# Design review: a nanobody against HypA

The surface under review is a stretch of strands and loops on the hydrogenase maturation factor HypA from a Chloroflexota bacterium. The binder is a nanobody, and numbering runs sequentially along each chain.

Target: MHELGIAQEMLKVALEYATKNNASHITQFSVAMSAAADESEESLKFHFEHVTRGTIAEGARVDITRVPVPVKCLECGNDFEWTPELIACPKCASPRIRALPQDEFKLTSIEVE

Starting nanobody: QVQLQESGGGLVQAGGSLRLSCVASGRTYSNGNMVWFRQAPGKERKFVAAIRKDRTAYAESVKGRFTISRDNAKNTVHLQMNSLKPEDTAVYYCHSLYLLYNGEYWGKGTQVTVSS

Every structure and binding outcome here comes from computation, not experiment. Each mutant is built on and compared with the parent sequence, meaning the best design so far.

## 1. Ile51Val

This change trims a CDR2 side chain. The starting nanobody has no reliable placement on HypA, so Ile51 has no known partners. The mutant shows essentially unchanged predicted binding. Its placement is also uncertain, and the parent sequence stays.

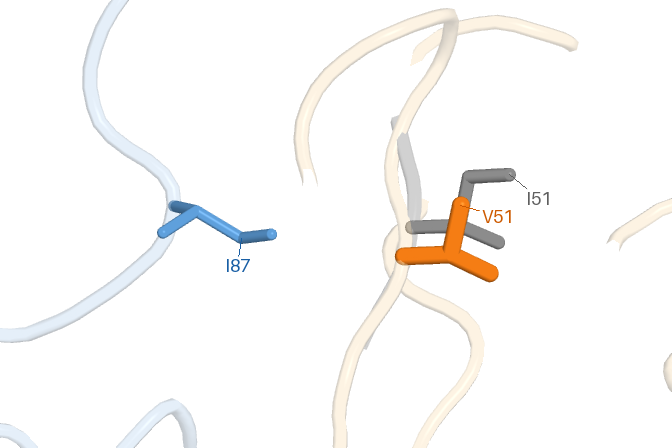
Ile51Val near target Ile87, with the old side chain gray, the new one orange and the target's residues blue. Only one of the repeated predictions is pictured each time, with dashes for its possible hydrogen bonds; the discussion ignores those that don't recur across predictions.

## 2. Tyr29Lys and Leu99Pro

Consider Tyr29Lys in CDR1 with Leu99Pro in CDR3, again without known contacts. The pair worsens predicted binding and is dropped. Proline may constrain the loop awkwardly, but no dependable structure supports that guess.

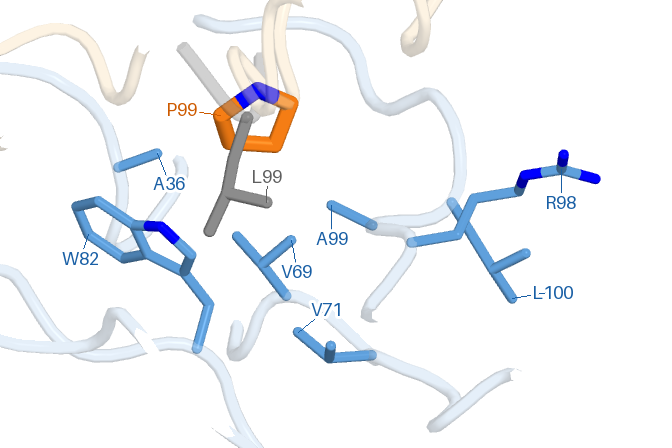
Leu99Pro with target Val69, Val71, Trp82 and Ala99.

## 3. Leu100Phe

An aromatic ring replaces a CDR3 leucine whose partners are unresolved. The mutant is expected to bind about the same. It still does not settle on the target and is not kept.

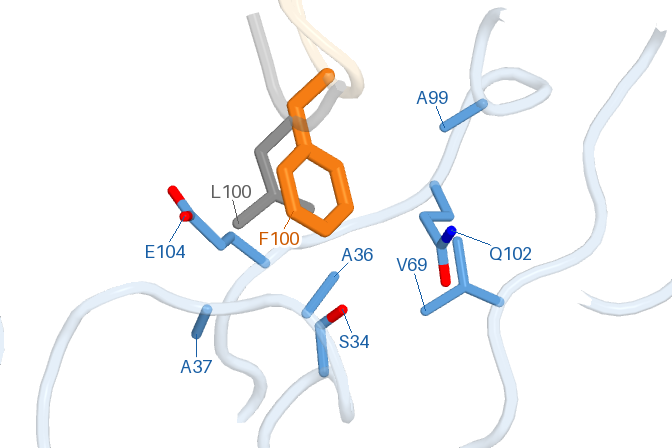
Leu100Phe with target Ser34, Ala36 and Glu104.

## 4. Gly103Arg

A flexible CDR3 glycine, also without assigned contacts, becomes arginine. This pushes predicted binding sharply upward, and the mutant becomes the parent sequence. The nanobody now has a credible placement, yet Arg103 holds no lasting contact with HypA. The effect may be indirect, perhaps through the loop's shape.

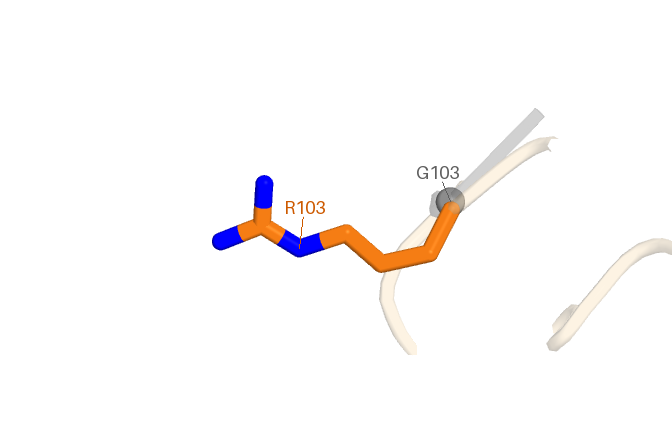
Gly103Arg, with no target residue close enough to draw.

## 5. Thr28Ile, Arg52Tyr and Arg55Thr

In CDR1, Thr28 grazes target Asp38. In CDR2, Arg52 hydrogen-bonds to the backbone of target Pro84 and Leu86 and rests on Pro84 and Ile87, while Arg55 lies against target Glu85 and bonds to its backbone. The triple mutant is predicted to bind more tightly and becomes the parent sequence.

Tyr52 covers target Trp82, Pro84 and Ile87. Thr55 bonds to the Pro84 backbone and touches Glu85 and Ile87, while Ile28 has no stable partner. Binder Ala50 reaches target Pro95, though binder Ser30, Asn31 and Asn33 lose hydrogen bonds. A better fit to this largely nonpolar loop is plausible, but no single change can be credited.

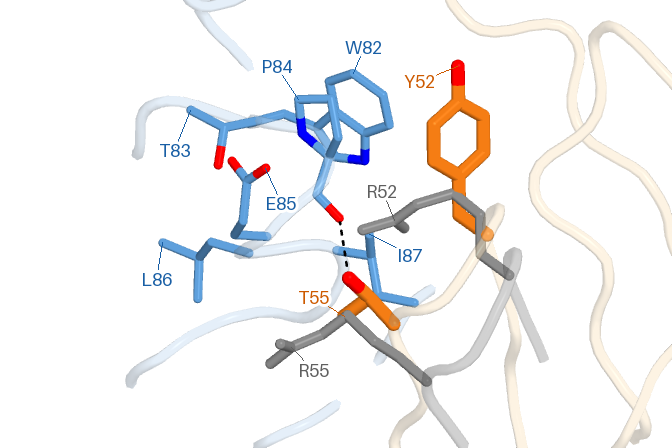
Arg52Tyr and Arg55Thr with target Trp82, Pro84, Glu85 and Ile87.

## 6. Tyr52Leu

Leucine replaces the ring lying across target Trp82, Pro84 and Ile87. The mutant shows reduced predicted binding and is dropped. Leu52 keeps the same partners, and binder Tyr29 and Ser30 gain contact with target Asp38, so the contacts alone do not explain the loss. A broad ring may cover this patch better.

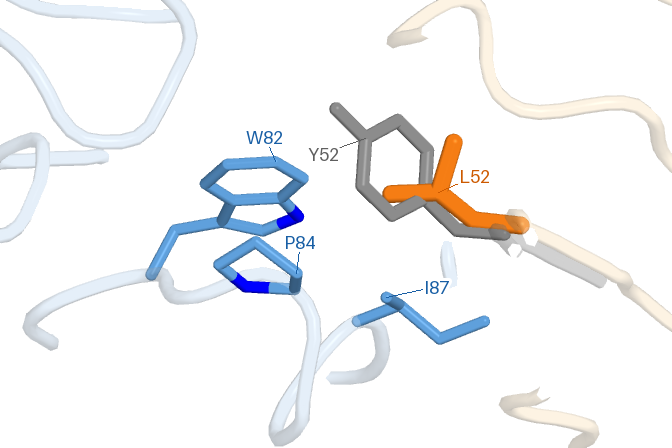
Tyr52Leu with target Trp82, Pro84 and Ile87.

## 7. Tyr52Val and Ala57Lys

Consider valine for the same tyrosine, with lysine for CDR2 Ala57, which skims target Ala88. Modelled binding worsens, and neither is kept. Val52 retains tyrosine's partners, Lys57 brushes target Ile87, and CDR1 again reaches Asp38. However, binder Ala50 leaves target Pro95, Thr55 leaves Ile87, and Tyr101 loses its hydrogen bond to target Glu104, suggesting a shifted fit.

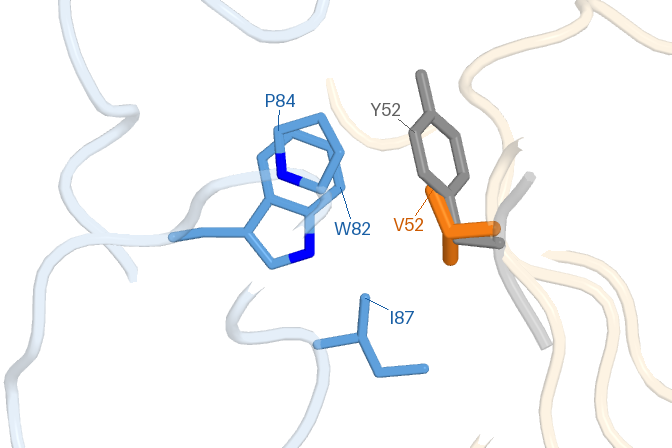
Tyr52Val with target Trp82, Pro84 and Ile87.

## 8. Ala50Gln

Ala50 in CDR2 sits against target Pro95. With glutamine there, the nanobody is expected to bind worse, so alanine stays. Gln50 touches both Pro95 and Ile87, but a longer, polar side chain probably suits this nonpolar spot poorly.

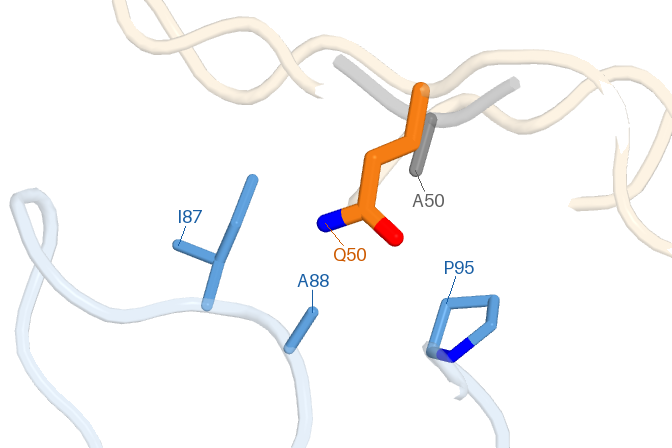
Ala50Gln with target Ile87, Ala88 and Pro95.

## 9. Leu100Lys

Leu100 rests against target Ser34, Ala36 and Glu104. Lysine pushes predicted binding downward and is discarded. It forms salt bridges with target Asp38, Glu39 and Glu104, but leucine's packing goes, as does binder Tyr101's hydrogen bond to Glu104. The charge pairing apparently fails to repay those losses.

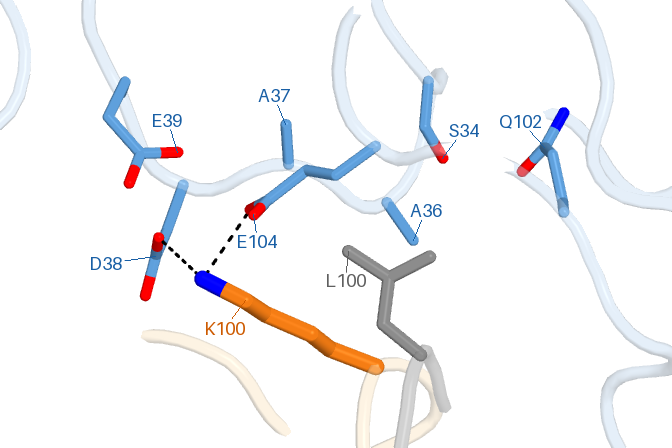
Leu100Lys with target Asp38, Glu39 and Glu104.

## 10. Leu100Gly

Glycine removes the same leucine side chain altogether. The mutant is predicted to be looser than the parent sequence and is dropped. Gly100 holds no contact, binder Leu99 leaves target Val69, and Tyr101 again loses its bond, although binder Trp106 reaches target Arg96. A side chain here may help steady its neighbors.

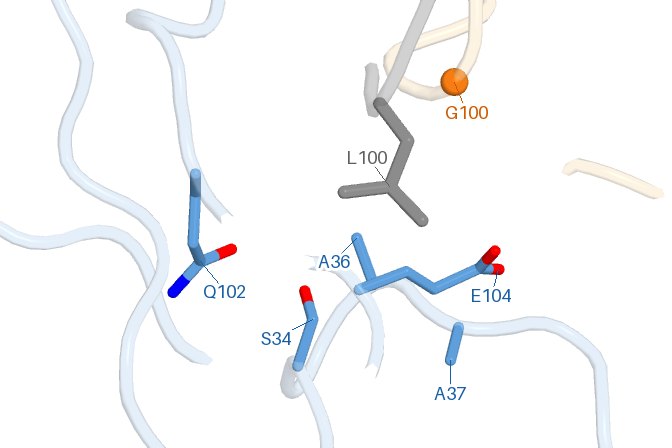
Leu100Gly with target Ser34, Ala36 and Glu104.

## 11. Asn33Ile, Tyr52Arg and Thr55Arg

CDR1 Asn33 lightly touches target Trp82, Ile87 and Pro95. Tyr52 and Thr55, which hold the target's Trp82–Ile87 stretch, revert to arginine. The mutant shows reduced predicted binding and is not kept.

Ile33 makes only glancing contacts, Arg52 retains just Trp82, and Arg55 just Glu85. Binder Ala50 loses target Pro95, while Leu99 gains Arg98. The thinner CDR2 grip is a likely cause, though Ile33 may contribute.

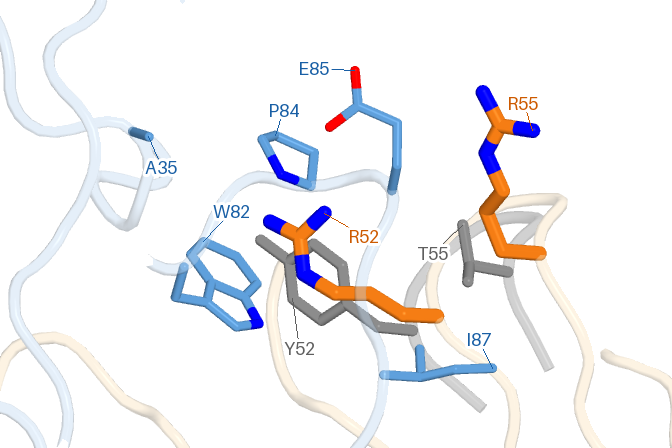
Tyr52Arg and Thr55Arg with target Trp82, Pro84, Glu85 and Ile87.

## 12. Val35Tyr, Leu99Gln and Asn102Met

Consider changes at Val35, which meets target Pro95, at Leu99, which nestles among target Val69, Val71, Trp82, Ile97 and Ala99, and at Asn102, which lies along target Arg98 and Ala99 and bonds to the latter's backbone. Predicted binding becomes far worse, and all are rejected. No reliable placement remains. Crowding at Pro95, a polar group in a hydrophobic pocket and a lost hydrogen bond could each be responsible.

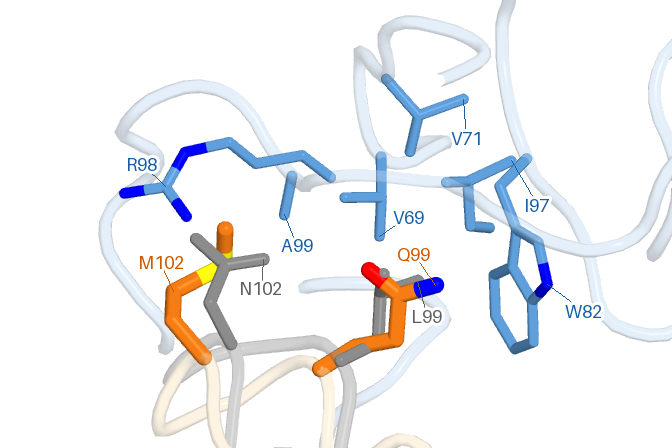
Leu99Gln and Asn102Met laid onto the earlier design's pose, with target Val69, Val71, Trp82, Ile97, Arg98 and Ala99.

## 13. Leu100Arg and Glu104Asp

Leu100 still touches target Ser34, Ala36 and Glu104, while the binder's own Glu104 has no stable partner. This mutant is expected to bind better and becomes the parent sequence.

Arg100 forms salt bridges with target Asp38, Glu39 and Glu104 and also packs against Ala37 and Glu104. Binder Phe47 gains target Ala93, Tyr101 loses its hydrogen bond, and Asp104 stays unengaged. Lysine made the same salt bridges, so arginine's added packing may be the difference, but an indirect role for Asp104 cannot be excluded.

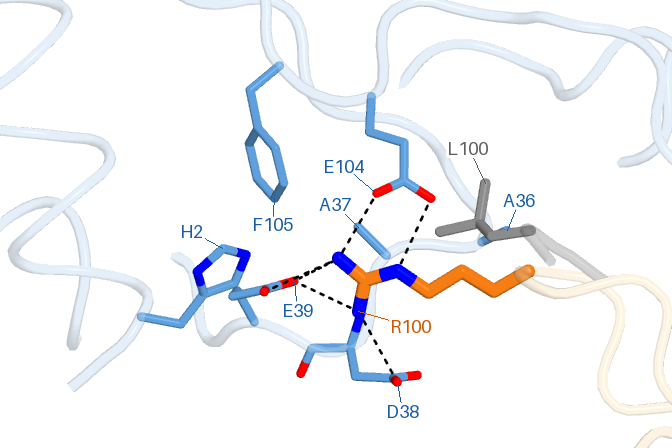
Leu100Arg with target Ala37, Asp38, Glu39 and Glu104.

## 14. Asn33Val and Tyr52Leu

Asn33 now only grazes target Trp82, and Tyr52 covers Trp82, Pro84 and Ile87. The pair leaves predicted binding about where it was, so the parent sequence stays. Leu52 keeps those partners, and Val33 brushes Trp82 and Ile87. Val33 or the altered CDR3 may offset leucine's earlier cost, so the ring's advantage seems to depend on context.

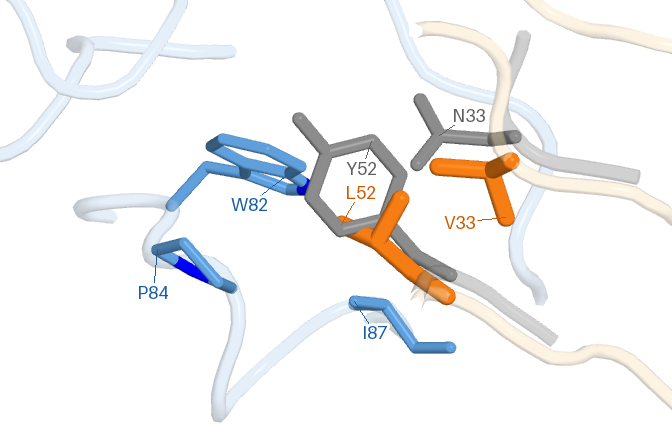
Tyr52Leu and Asn33Val with target Trp82, Pro84 and Ile87.

## 15. Leu97Pro and Leu99Gln

In CDR3, Leu97 rests on target Ile97, and Leu99 fills the adjoining hydrophobic pocket. The mutant is predicted to be much looser and is dropped. Its placement becomes uncertain. Proline may distort the backbone while glutamine mismatches the pocket, but these effects cannot be separated.

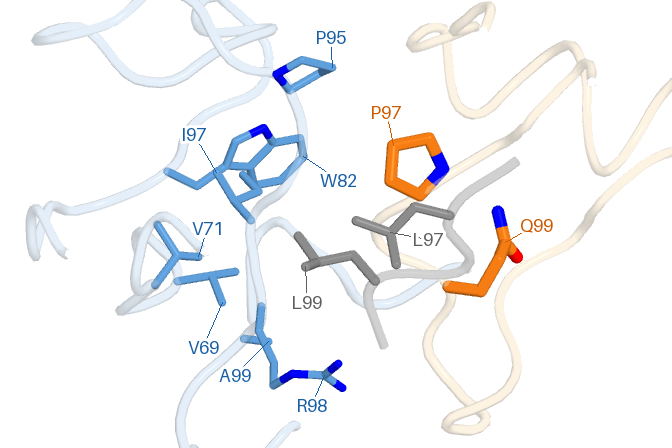
Leu99Gln and Leu97Pro with target Val69, Val71, Trp82 and Ile97.

## 16. Ile51Tyr, Tyr52Ser and Leu99Ser

Ile51 skims target Ile87, Tyr52 covers the Trp82 patch, and Leu99 occupies the pocket. The mutant shows greatly reduced predicted binding and is rejected. It has no dependable placement, plausibly because small, polar serines leave both nonpolar sites uncovered, though Tyr51 may also matter.

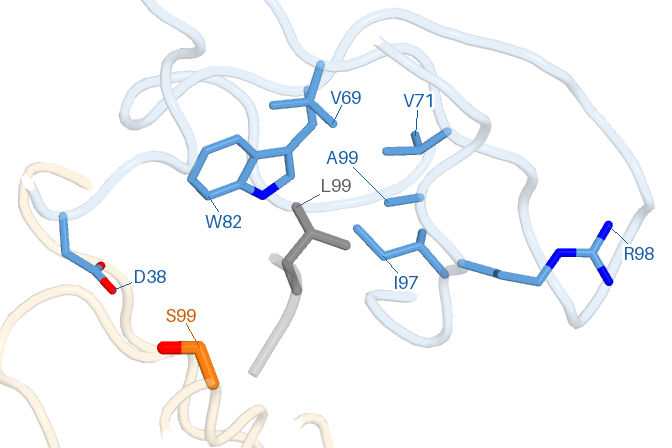
Leu99Ser laid onto the earlier design's pose, with target Val69, Val71, Trp82, Ile97 and Ala99.

## What HypA wants from a binder

The best design is mutant 13, which carries Thr28Ile, Arg52Tyr, Arg55Thr, Leu100Arg, Gly103Arg and Glu104Asp. It has a confidently modelled interface and far better predicted binding than the start.

Final nanobody: QVQLQESGGGLVQAGGSLRLSCVASGRIYSNGNMVWFRQAPGKERKFVAAIYKDTTAYAESVKGRFTISRDNAKNTVHLQMNSLKPEDTAVYYCHSLYLRYNRDYWGKGTQVTVSS

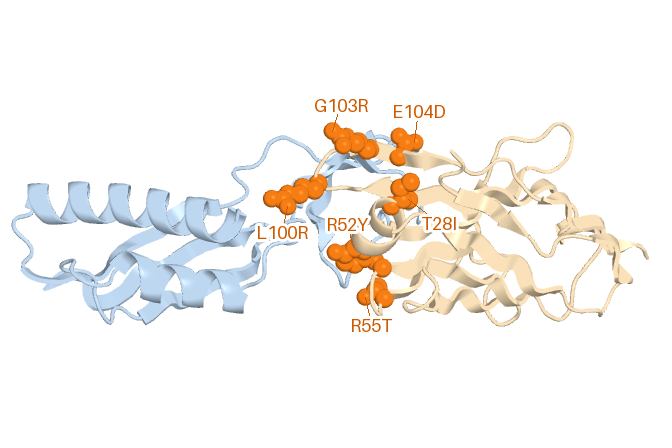
The final complex, with the target pale blue, the binder pale orange and side chains that differ from the start as orange spheres.

In CDR3, the predictions favor leucine at binder position 99, in the pocket of target Val69, Val71, Trp82, Ile97 and Ala99, flanked by binder Leu97 and the backbone-bonding Asn102. Every mutant replacing Leu99 fares worse, though always alongside other changes. Facing the target's acidic Asp38, Glu39 and Glu104, they favor Arg100, tested only with binder Asp104, while binder Tyr98 also bonds to Asp38. Arg103 is worth keeping despite its lack of steady contact.

In CDR2, they favor Tyr52 and Thr55 against the target's Trp82–Ile87 stretch, with leucine at 52 tolerated in one setting. Target Pro95 is met by nonpolar binder Val35, Phe47 and Ala50, and framework Phe37 rests on target Arg96.

The predictions argue against polar residues or proline at binder position 99, glutamine at 50, lysine or glycine at 100, and restoring the CDR2 arginines, a step tested only alongside Asn33Ile.